Designing a minibinder against a DUF2599 protein from Gardnerella vaginalis

The target was a DUF2599 domain-containing protein from Gardnerella vaginalis, and the sequence used may represent just one domain. Its binding site combined helices, strands and loops, with basic side chains lying among aromatic and aliphatic ones.

Target sequence: MTSSQIDSWVNDPKQNIYGHSREDVIAYLRANYNPSYSFMSESKSSTWSNRWFSSGKWINRSGLVSLSLMPTDWVTVPHAAHATGPKAWETVKSRFGNDKEWRKYPWADESMLGQFKCHVGYGKLKVPYNLEPSREHFNPITCN

Starting minibinder, 64 residues: SEVEEFVKGMSLEDLKILARDKFADTVELIEAYANGDDTPEMWNEIKESAEILEELLEHVEERQ

Structure prediction before any mutation:
């Protein structure tokens, strides 16, 4: 986020309803900043997308390796999610399920599916969908 | 609303956890935008995420 984008967010009452200062936003980003997003080059150019996800990539989220998926309406609309959820999962597992990040943990097949189903239940209320293979058990409130 | 359906019957403590988690979602989207996903679609996702967070915080305040 650029300095001018931070200022826009801080000064928009609809987005910054508790009056967070620019310094508070910067401090939060520094405390929670994912180092994998600190690359200054083209190294983050993975563009995986399909009918169900507009993007999918491994990130570092607060010190944990996380699969960050941005679902489309094909996944998030309740009747479509019911009809297409298993197909959406098949594409995720096919693309990412053999990656070292996923295979490192013997529970990952079960846990990642559980986290995915938890996110599907929230629909668009919780996006991106973050699936974290290191979590053998997850909190059903956060889906992680 | 859709938010109301999901928070109906949720404890205040769990609702606060969800609100903090949704703030982290919003930060993740902002960071992605700052790191190169700077499309109008991503900006709209940030705005929608912040609107959901606002509604969650209203529910937290109502129960306090």
């Amino acid at each position: 986020m650029t300095s001018s984008q931070i200022d826009s967010w801080v000064n928009d009452p609809k987005q910054n309803i508790y009056g967070h200062s620019r310094e508070d936003v910067i401090a939060y980003l520094r405390a929670n900043y994912n180092p994998s997003y600190s690359f200054m080059s083209e190294s983050k150019s993975s563009t995986w997308s399909n009918r169900w996800f507009s993007s999918g990539k491994w990130i570092n989220r607060s010190g944990l390796v996380s699969l960050s998926l941005m679902p489309t309406d094909w996944v998030t609309v309740p009747h479509a999610a019911h009809a297409t959820g298993p197909k959406a999962w098949e594409t995720v597992k096919s693309r990412f399920g053999n990656d070292k990040e996923w295979r490192k943990y013997p529970w990952a097949d079960e846990s990642m599916l559980g986290q995915f189903k938890c996110h599907v239940g929230y629909g668009k209320l919780k996006v991106p969908y973050n699936l974290e293979p290191s979590r053998e058990h997850f909190n059903p409130i956060t889906c992680n | 609303s859709e938010v109301e359906e999901f928070v109906k019957g949720m404890s205040l403590e769990d609702l606060k956890i969800l609100a903090r988690d949704k703030f982290a979602d919003t930060v993740e989207l902002i960071e992605a935008y700052a790191n190169g996903d700077d499309t109008p679609e991503m900006w709209n996702e940030i705005k929608e995420s912040a609107e959901i967070l606002e509604e969650l915080l209203e529910h937290v305040e109502e129960r306090q």

All structures and outcomes here were computed rather than measured, so every statement about binding is a prediction drawn from a modelled interface.

The binder had three helices. On helix 2, Asp21 and Asp25 formed salt bridges with target Arg61 and Lys126, while Glu28 paired with target Arg61 and hydrogen bonded to target Ser68 and Asn130. Binder Phe6 on helix 1 and Ile52 on helix 3 both rested against target Leu125. Each candidate was made from the best design so far, called the parent.

The candidate E31W/K47H was predicted to bind about as well as the starting design, which remained the parent. On helix 2, Glu31 had lain against target Tyr33, and the larger tryptophan also reached target Leu29. Binder position 47, on helix 3, had no stable partner in either form. Covering more hydrophobic surface brought no evident benefit here.

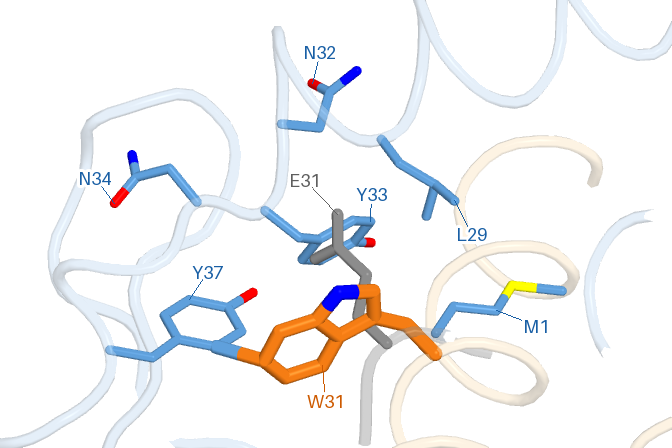
E31W is shown near target Leu29, Tyr33 and Tyr37, with the old side chain gray, the new one orange and target residues blue. Here and below, any dashes link polar atoms that lie close in one sampled model; some don't hold up in repeat predictions, and the text doesn't count them.

F6Y/G9D also left predicted binding essentially unchanged and was not kept. Tyrosine preserved the ring at binder position 6 and its contacts with target Tyr122 and Leu125, though not Gly121. Loop position 9 stayed clear of the target. The binder shifted, gaining contacts through Leu18 and losing others through Phe23 and Ile30, changes that may have balanced out.

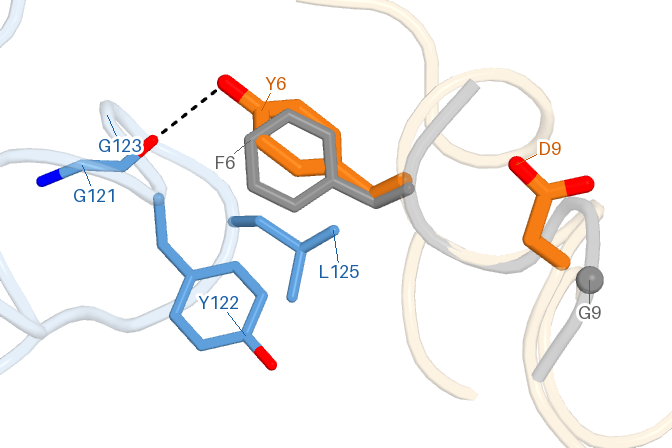
F6Y/G9D is shown with target Gly121, Tyr122 and Leu125, the old binder overlaid on the new pose.

D25S/A32I was predicted to bind far worse. Binder Asp25 had bridged to target Arg61 and Lys126, whereas Ala32, farther along helix 2, had no consistent contact. The candidate could not be placed reliably on the target. A short, neutral serine cannot form salt bridges, which offers a likely explanation, although the bulkier Ile32 may have contributed.

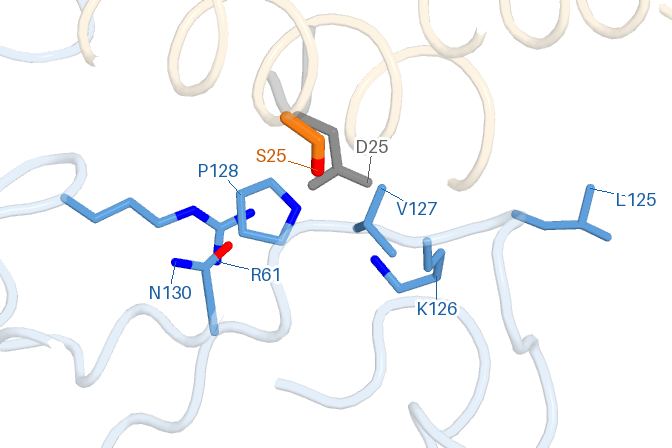
D25S is shown among target Arg61, Lys126, Val127 and Pro128.

F6L/E48L/L57K was predicted to bind better and became the parent. Binder Leu6 still met target Tyr122 and Leu125, so that patch did not require an aromatic partner. On helix 3, Leu48 only grazed target Lys124, as the glutamate had, and position 57 moved from target Ile17 to Tyr18, whose ring can accommodate a lysine's long chain. Binder Leu18, Phe23 and Asp25 gained contacts with target Ile141, His20 and Val127, respectively. The overall fit may have improved, but no single mutation could be credited.

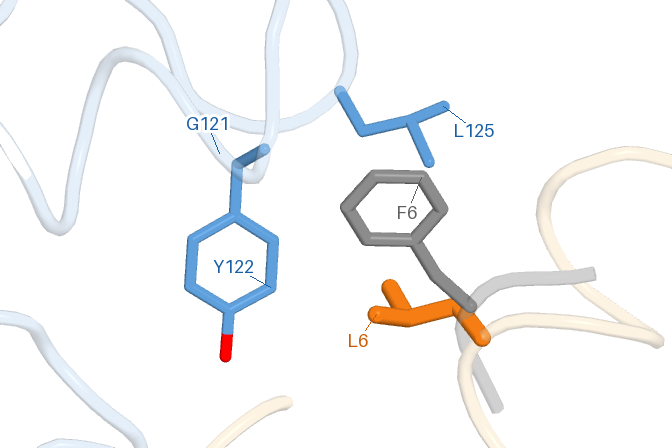
F6L is shown beside target Gly121, Tyr122 and Leu125.

Against this new parent, K22W/F23Q/W43T was predicted to bind far worse. Binder Lys22 had hydrogen bonded to the backbone of target Leu125, Phe23 had touched target Tyr18 and His20, and Trp43 on helix 3 had met target Gln15. No trustworthy arrangement emerged for the candidate. Removing two aromatic side chains while replacing a flexible hydrogen bond donor with a bulky ring probably disturbed too much at once.

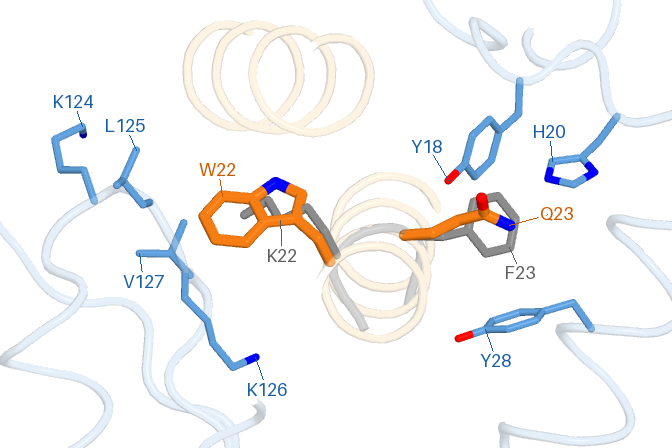
K22W/F23Q is overlaid on the parent's pose, with target Tyr18, His20 and Leu125.

Predicted binding was also far worse for D14V/I17Y/A50F. Early in helix 2, binder Asp14 and Ile17 had both leaned on target Ile141, while Ala50 on helix 3 had brushed target Lys14, Gln15 and Ile17. The two new rings may have been too large for these places, but the modelled complex was too uncertain to show it.

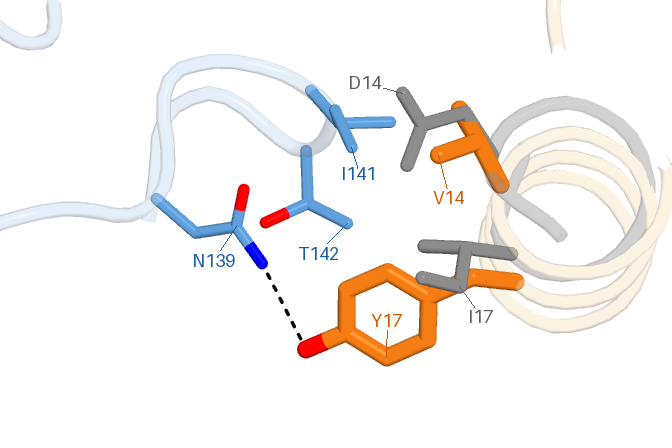
D14V/I17Y is shown with target Asn139, Ile141 and Thr142.

D21N/D25Q was predicted to bind far worse than the parent. Binder Asp21 had paired with target Arg61 and Lys126, and Asp25 with that same lysine. The amide version found no dependable docking position. Amides can still hydrogen bond but carry no charge, so the result suggested that this basic patch needed acidic partners, without revealing which aspartate mattered more.

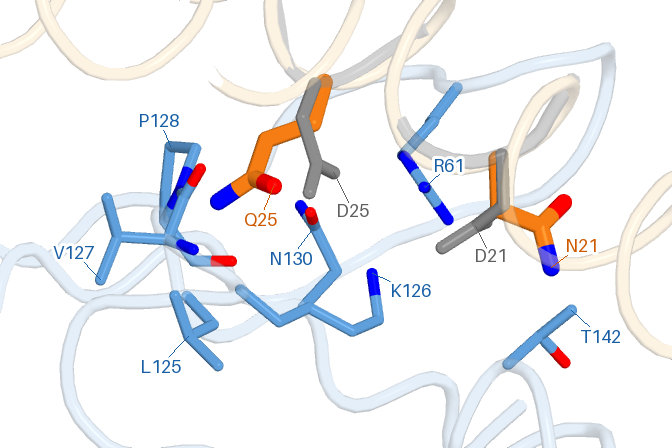
D21N/D25Q is overlaid on the parent's pose near target Arg61, Lys126 and Thr142.

With D21K/A34G/E51V, the prediction was again far worse binding. Binder Ala34 had touched target Met1, Glu51 had lacked a regular partner, and Asp21 had held its salt bridges. The new contacts could not be established. Lys21 would bring positive charge toward target Arg61 and Lys126, making repulsion a plausible cause, and glycine might also have loosened helix 2.

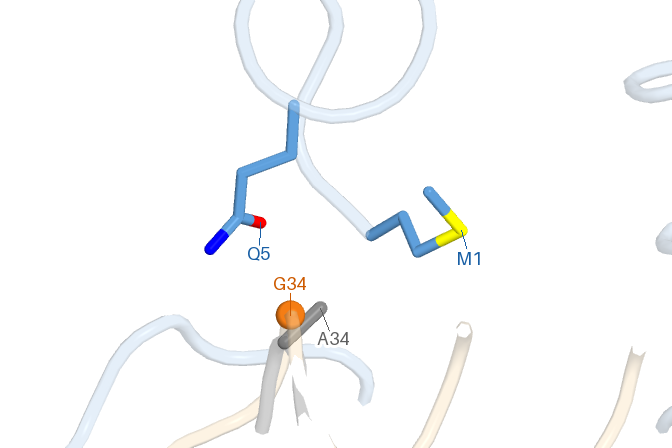
A34G is overlaid on the parent's pose beside target Met1 and Gln5.

D14G/E51A/K57L was predicted to bind far worse. Binder Gly14 retained only a trace of the aspartate's contact with target Ile141, Leu57 lost the lysine's contact with target Tyr18, and position 51 remained unengaged. As the binder moved, its Val27, Ile30 and Leu53 parted from target Tyr28, Trp9 and Tyr18. Weaker packing on both helices may account for the loss.

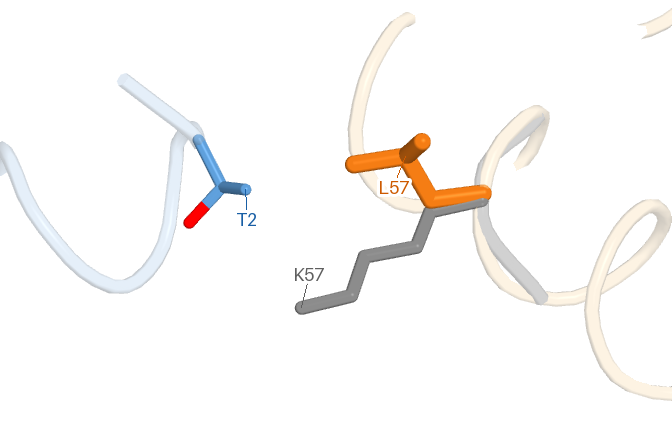
K57L is shown with target Thr2, the old binder overlaid on the new pose.

E28Q/N35D was predicted to bind much like the parent, which was retained. Binder Gln28 kept the hydrogen bonds to target Ser68 and Asn130 and the contact with Pro128, but gave up target Ile59 and the salt bridge to Arg61. At the end of helix 2, Asp35 lost the asparagine's contact with target Phe39. Hydrogen bonding thus seemed more important than charge at position 28.

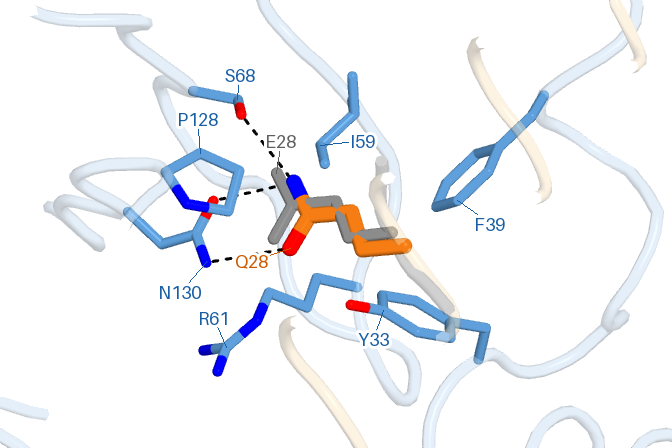
E28Q is shown among target Ile59, Arg61, Ser68, Pro128 and Asn130.

The candidate D14W/D21A was predicted to bind far worse. Binder Trp14 still lay against target Ile141 and Ala21 against target Thr142, but the salt bridges from position 21 disappeared. The binder shifted and shed contacts through Asp25, Leu53 and Glu54. The missing carboxylate was the likeliest cause, though the large tryptophan could also have displaced the helix.

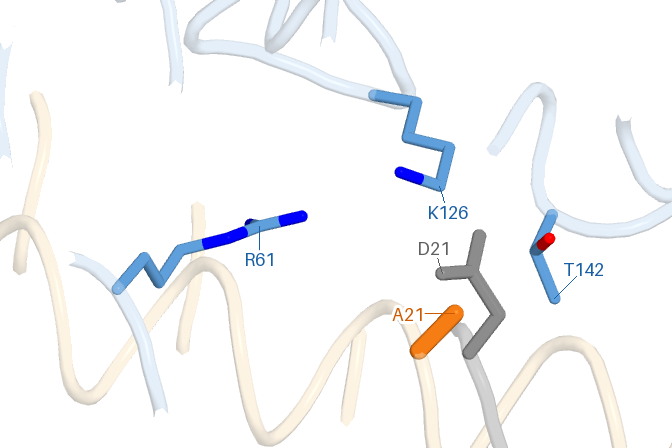
D21A is shown with target Arg61, Lys126 and Thr142.

For L29I/K57Q, predicted binding was worse. On helix 2, binder Leu29 had touched target Met70 and Pro128, and isoleucine exchanged Met70 for Val127. Binder Gln57 stayed on target Tyr18, although Leu53 left it, and binder Met42 picked up target Met70. Isoleucine's branching near the backbone or the lost lysine charge may have mattered, but these modest contact changes did not clearly explain the result.

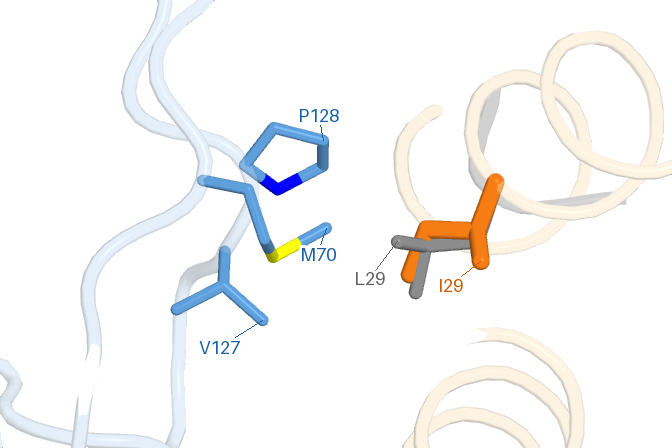
L29I is shown beside target Met70, Val127 and Pro128.

F23K/E54Q was predicted to bind better, and both mutations were carried into a new parent. Binder Phe23 had contacted target Tyr18 and His20, and Glu54 on helix 3 had contacted target Ile17, yet neither replacement had a lasting partner. The binder settled differently, bringing its Ile30, Glu31 and Trp43 against target Leu29, Tyr37 and Ile17, respectively. Some contacts went, including the bridge from binder Asp21 to target Arg61. The benefit probably came from this repositioning, with neither mutation's share isolated.

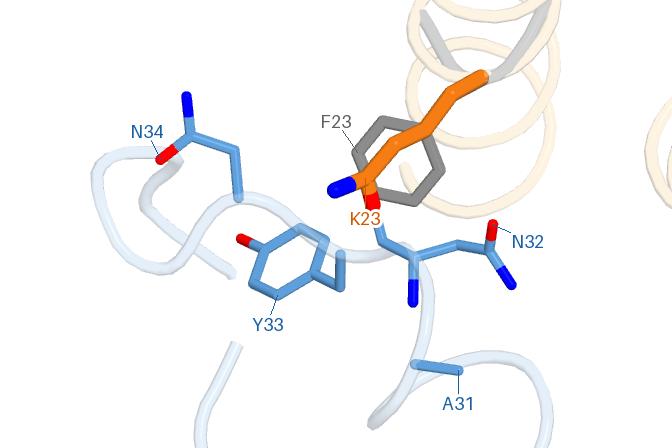
F23K is shown near target Asn32, Tyr33 and Asn34, the old binder overlaid on the new pose.

Compared with that parent, I30M/L53V was predicted to bind far worse. Binder Ile30 on helix 2 had nestled against target Trp9 and Leu29, whereas methionine only skimmed target Val25. Position 53 on helix 3 had no persistent contact before or after. The binder moved and traded several other contacts. The flexible methionine may have filled the hydrophobic patch poorly, while valine may have weakened the binder's own helical packing.

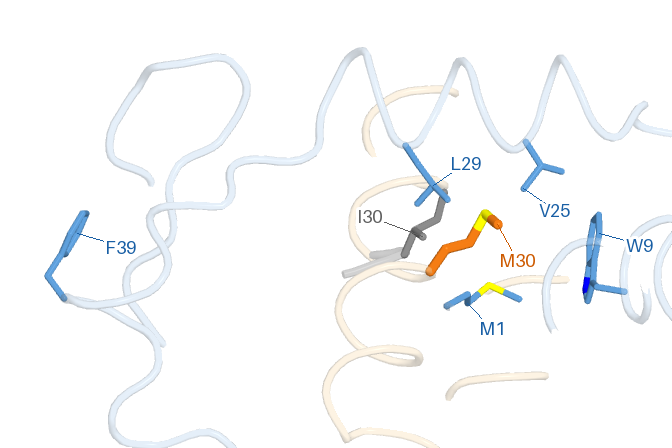
I30M is shown among target Trp9, Val25 and Leu29.

L6F/E28Q/A34L was predicted to bind worse. Binder Phe6 met target Tyr122 and Leu125 as leucine had, Gln28 kept its hydrogen bonds but lost target Ile59, and position 34 stayed out of contact. In the shifted complex, binder Asp21 regained target Arg61, while Ile30 and Trp43 lost target Trp9 and Ile17. Since E28Q had been tolerated earlier, the larger residues at 6 and 34 were reasonable suspects, although the parent had changed in between.

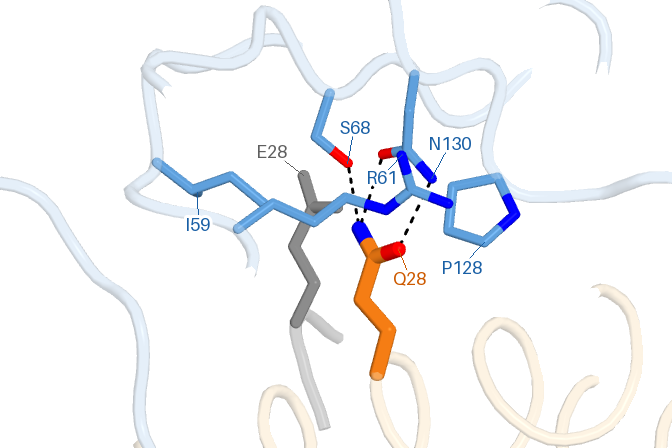
E28Q is shown with target Ile59, Ser68 and Asn130.

T26H/N35D made no appreciable difference to predicted binding, so the parent stood. Neither threonine nor histidine at position 26 on helix 2 engaged the target steadily. Binder Asn35 had lightly touched target Lys44, and aspartate instead rested on target Phe39. Binder Met10 and Leu18 gained contacts and Glu2 lost its own, another case in which added contacts brought no clear advantage.

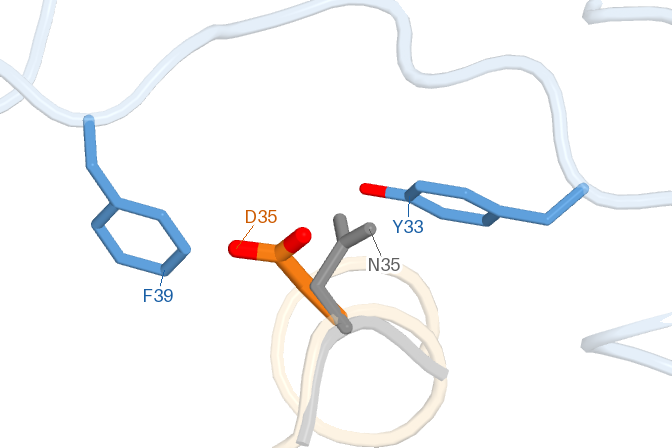
N35D is shown near target Tyr33 and Phe39, the old binder overlaid on the new pose.

Far worse binding was predicted for L29M/I30W/M42S. Binder Leu29 had sat against target Pro128, and binder Ile30 against target Trp9 and Leu29, while Met42 on helix 3 had no firm target contact. The candidate's placement was unresolved. Tryptophan may have overfilled the space that suited isoleucine, but either accompanying mutation could share the blame.

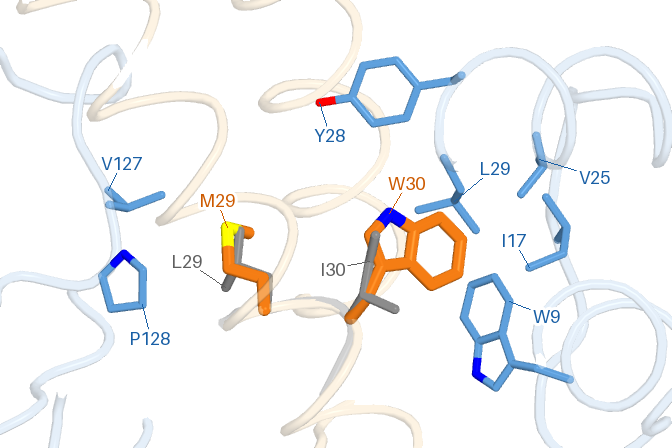
L29M/I30W is overlaid on the parent's pose with target Trp9, Leu29 and Pro128.

D21E/A24V/I52L was predicted to bind far worse. Binder Asp21 had paired with target Lys126 and touched Thr142, Ala24 had just reached target Arg61, and Ile52 had lain against target Leu125. No reliable complex was obtained. Because glutamate preserved the charge, charge alone was evidently insufficient. Its extra length, crowding by valine or the altered branching at position 52 could each have spoiled the fit.

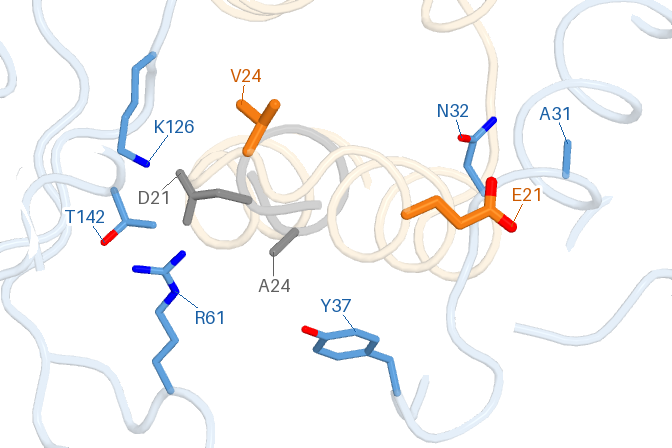
D21E/A24V is overlaid on the parent's pose near target Arg61, Lys126 and Thr142.

D25N/A50L/K57R was predicted to bind far worse as well. Binder Asp25 had bridged to target Arg61 and Lys126 and touched Val127 and Pro128, but asparagine made only a hydrogen bond to Arg61. Binder Leu50 newly reached target Trp9, and position 57 remained without a partner. The binder shifted, and its Glu28 lost target Ser68 and Pro128. Asparagine closely matches aspartate in size, so lost charge was a likely cause, though the added bulk at 50 may have contributed.

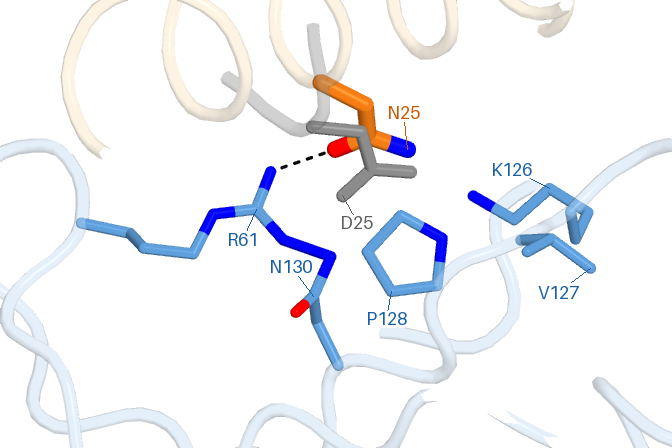
D25N is shown among target Arg61, Lys126, Val127 and Pro128.

The best design overall carried F6L/F23K/E48L/E54Q/L57K. It was predicted to bind far better than the starting design, and its interface was modelled with confidence.

Final sequence: SEVEELVKGMSLEDLKILARDKKADTVELIEAYANGDDTPEMWNEIKLSAEILQELKEHVEERQ

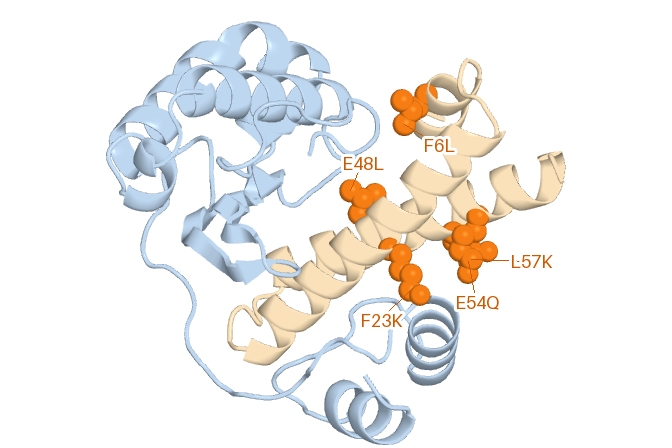
The whole final complex is shown with the target pale blue, the binder pale orange and the side chains that differ from the start as orange spheres.

Taken together, the predictions favored a binder whose helix 2 presented Asp21 and Asp25 to the basic patch formed by target Arg61 and Lys126. Every candidate that replaced either aspartate was predicted to bind far worse, although none was a single mutation. Binder position 28 suited a hydrogen bonding partner for target Ser68 and Asn130, with charge apparently less important, and binder Lys22 supplied a hydrogen bond to the target's backbone at Leu125.

Around this polar center, the predictions favored mostly medium-sized aliphatic side chains: binder Leu6, Leu18 and Ile52 around target Tyr122 and Leu125, binder Leu29 on target Pro128, and binder Ile30 on target Trp9 and Leu29. The best design also kept Asp14 and Ile17 against target Ile141, and Trp43 against target Ile17 and Val25. Polar residues at binder positions 23, 54 and 57 accompanied the gains despite having no stable target contact in the end. The changes to avoid, as far as combined mutations could show, were neutralizing or lengthening the central aspartates, replacing Asp14, reshaping Leu29 or Ile30, and adding bulk at Ala50.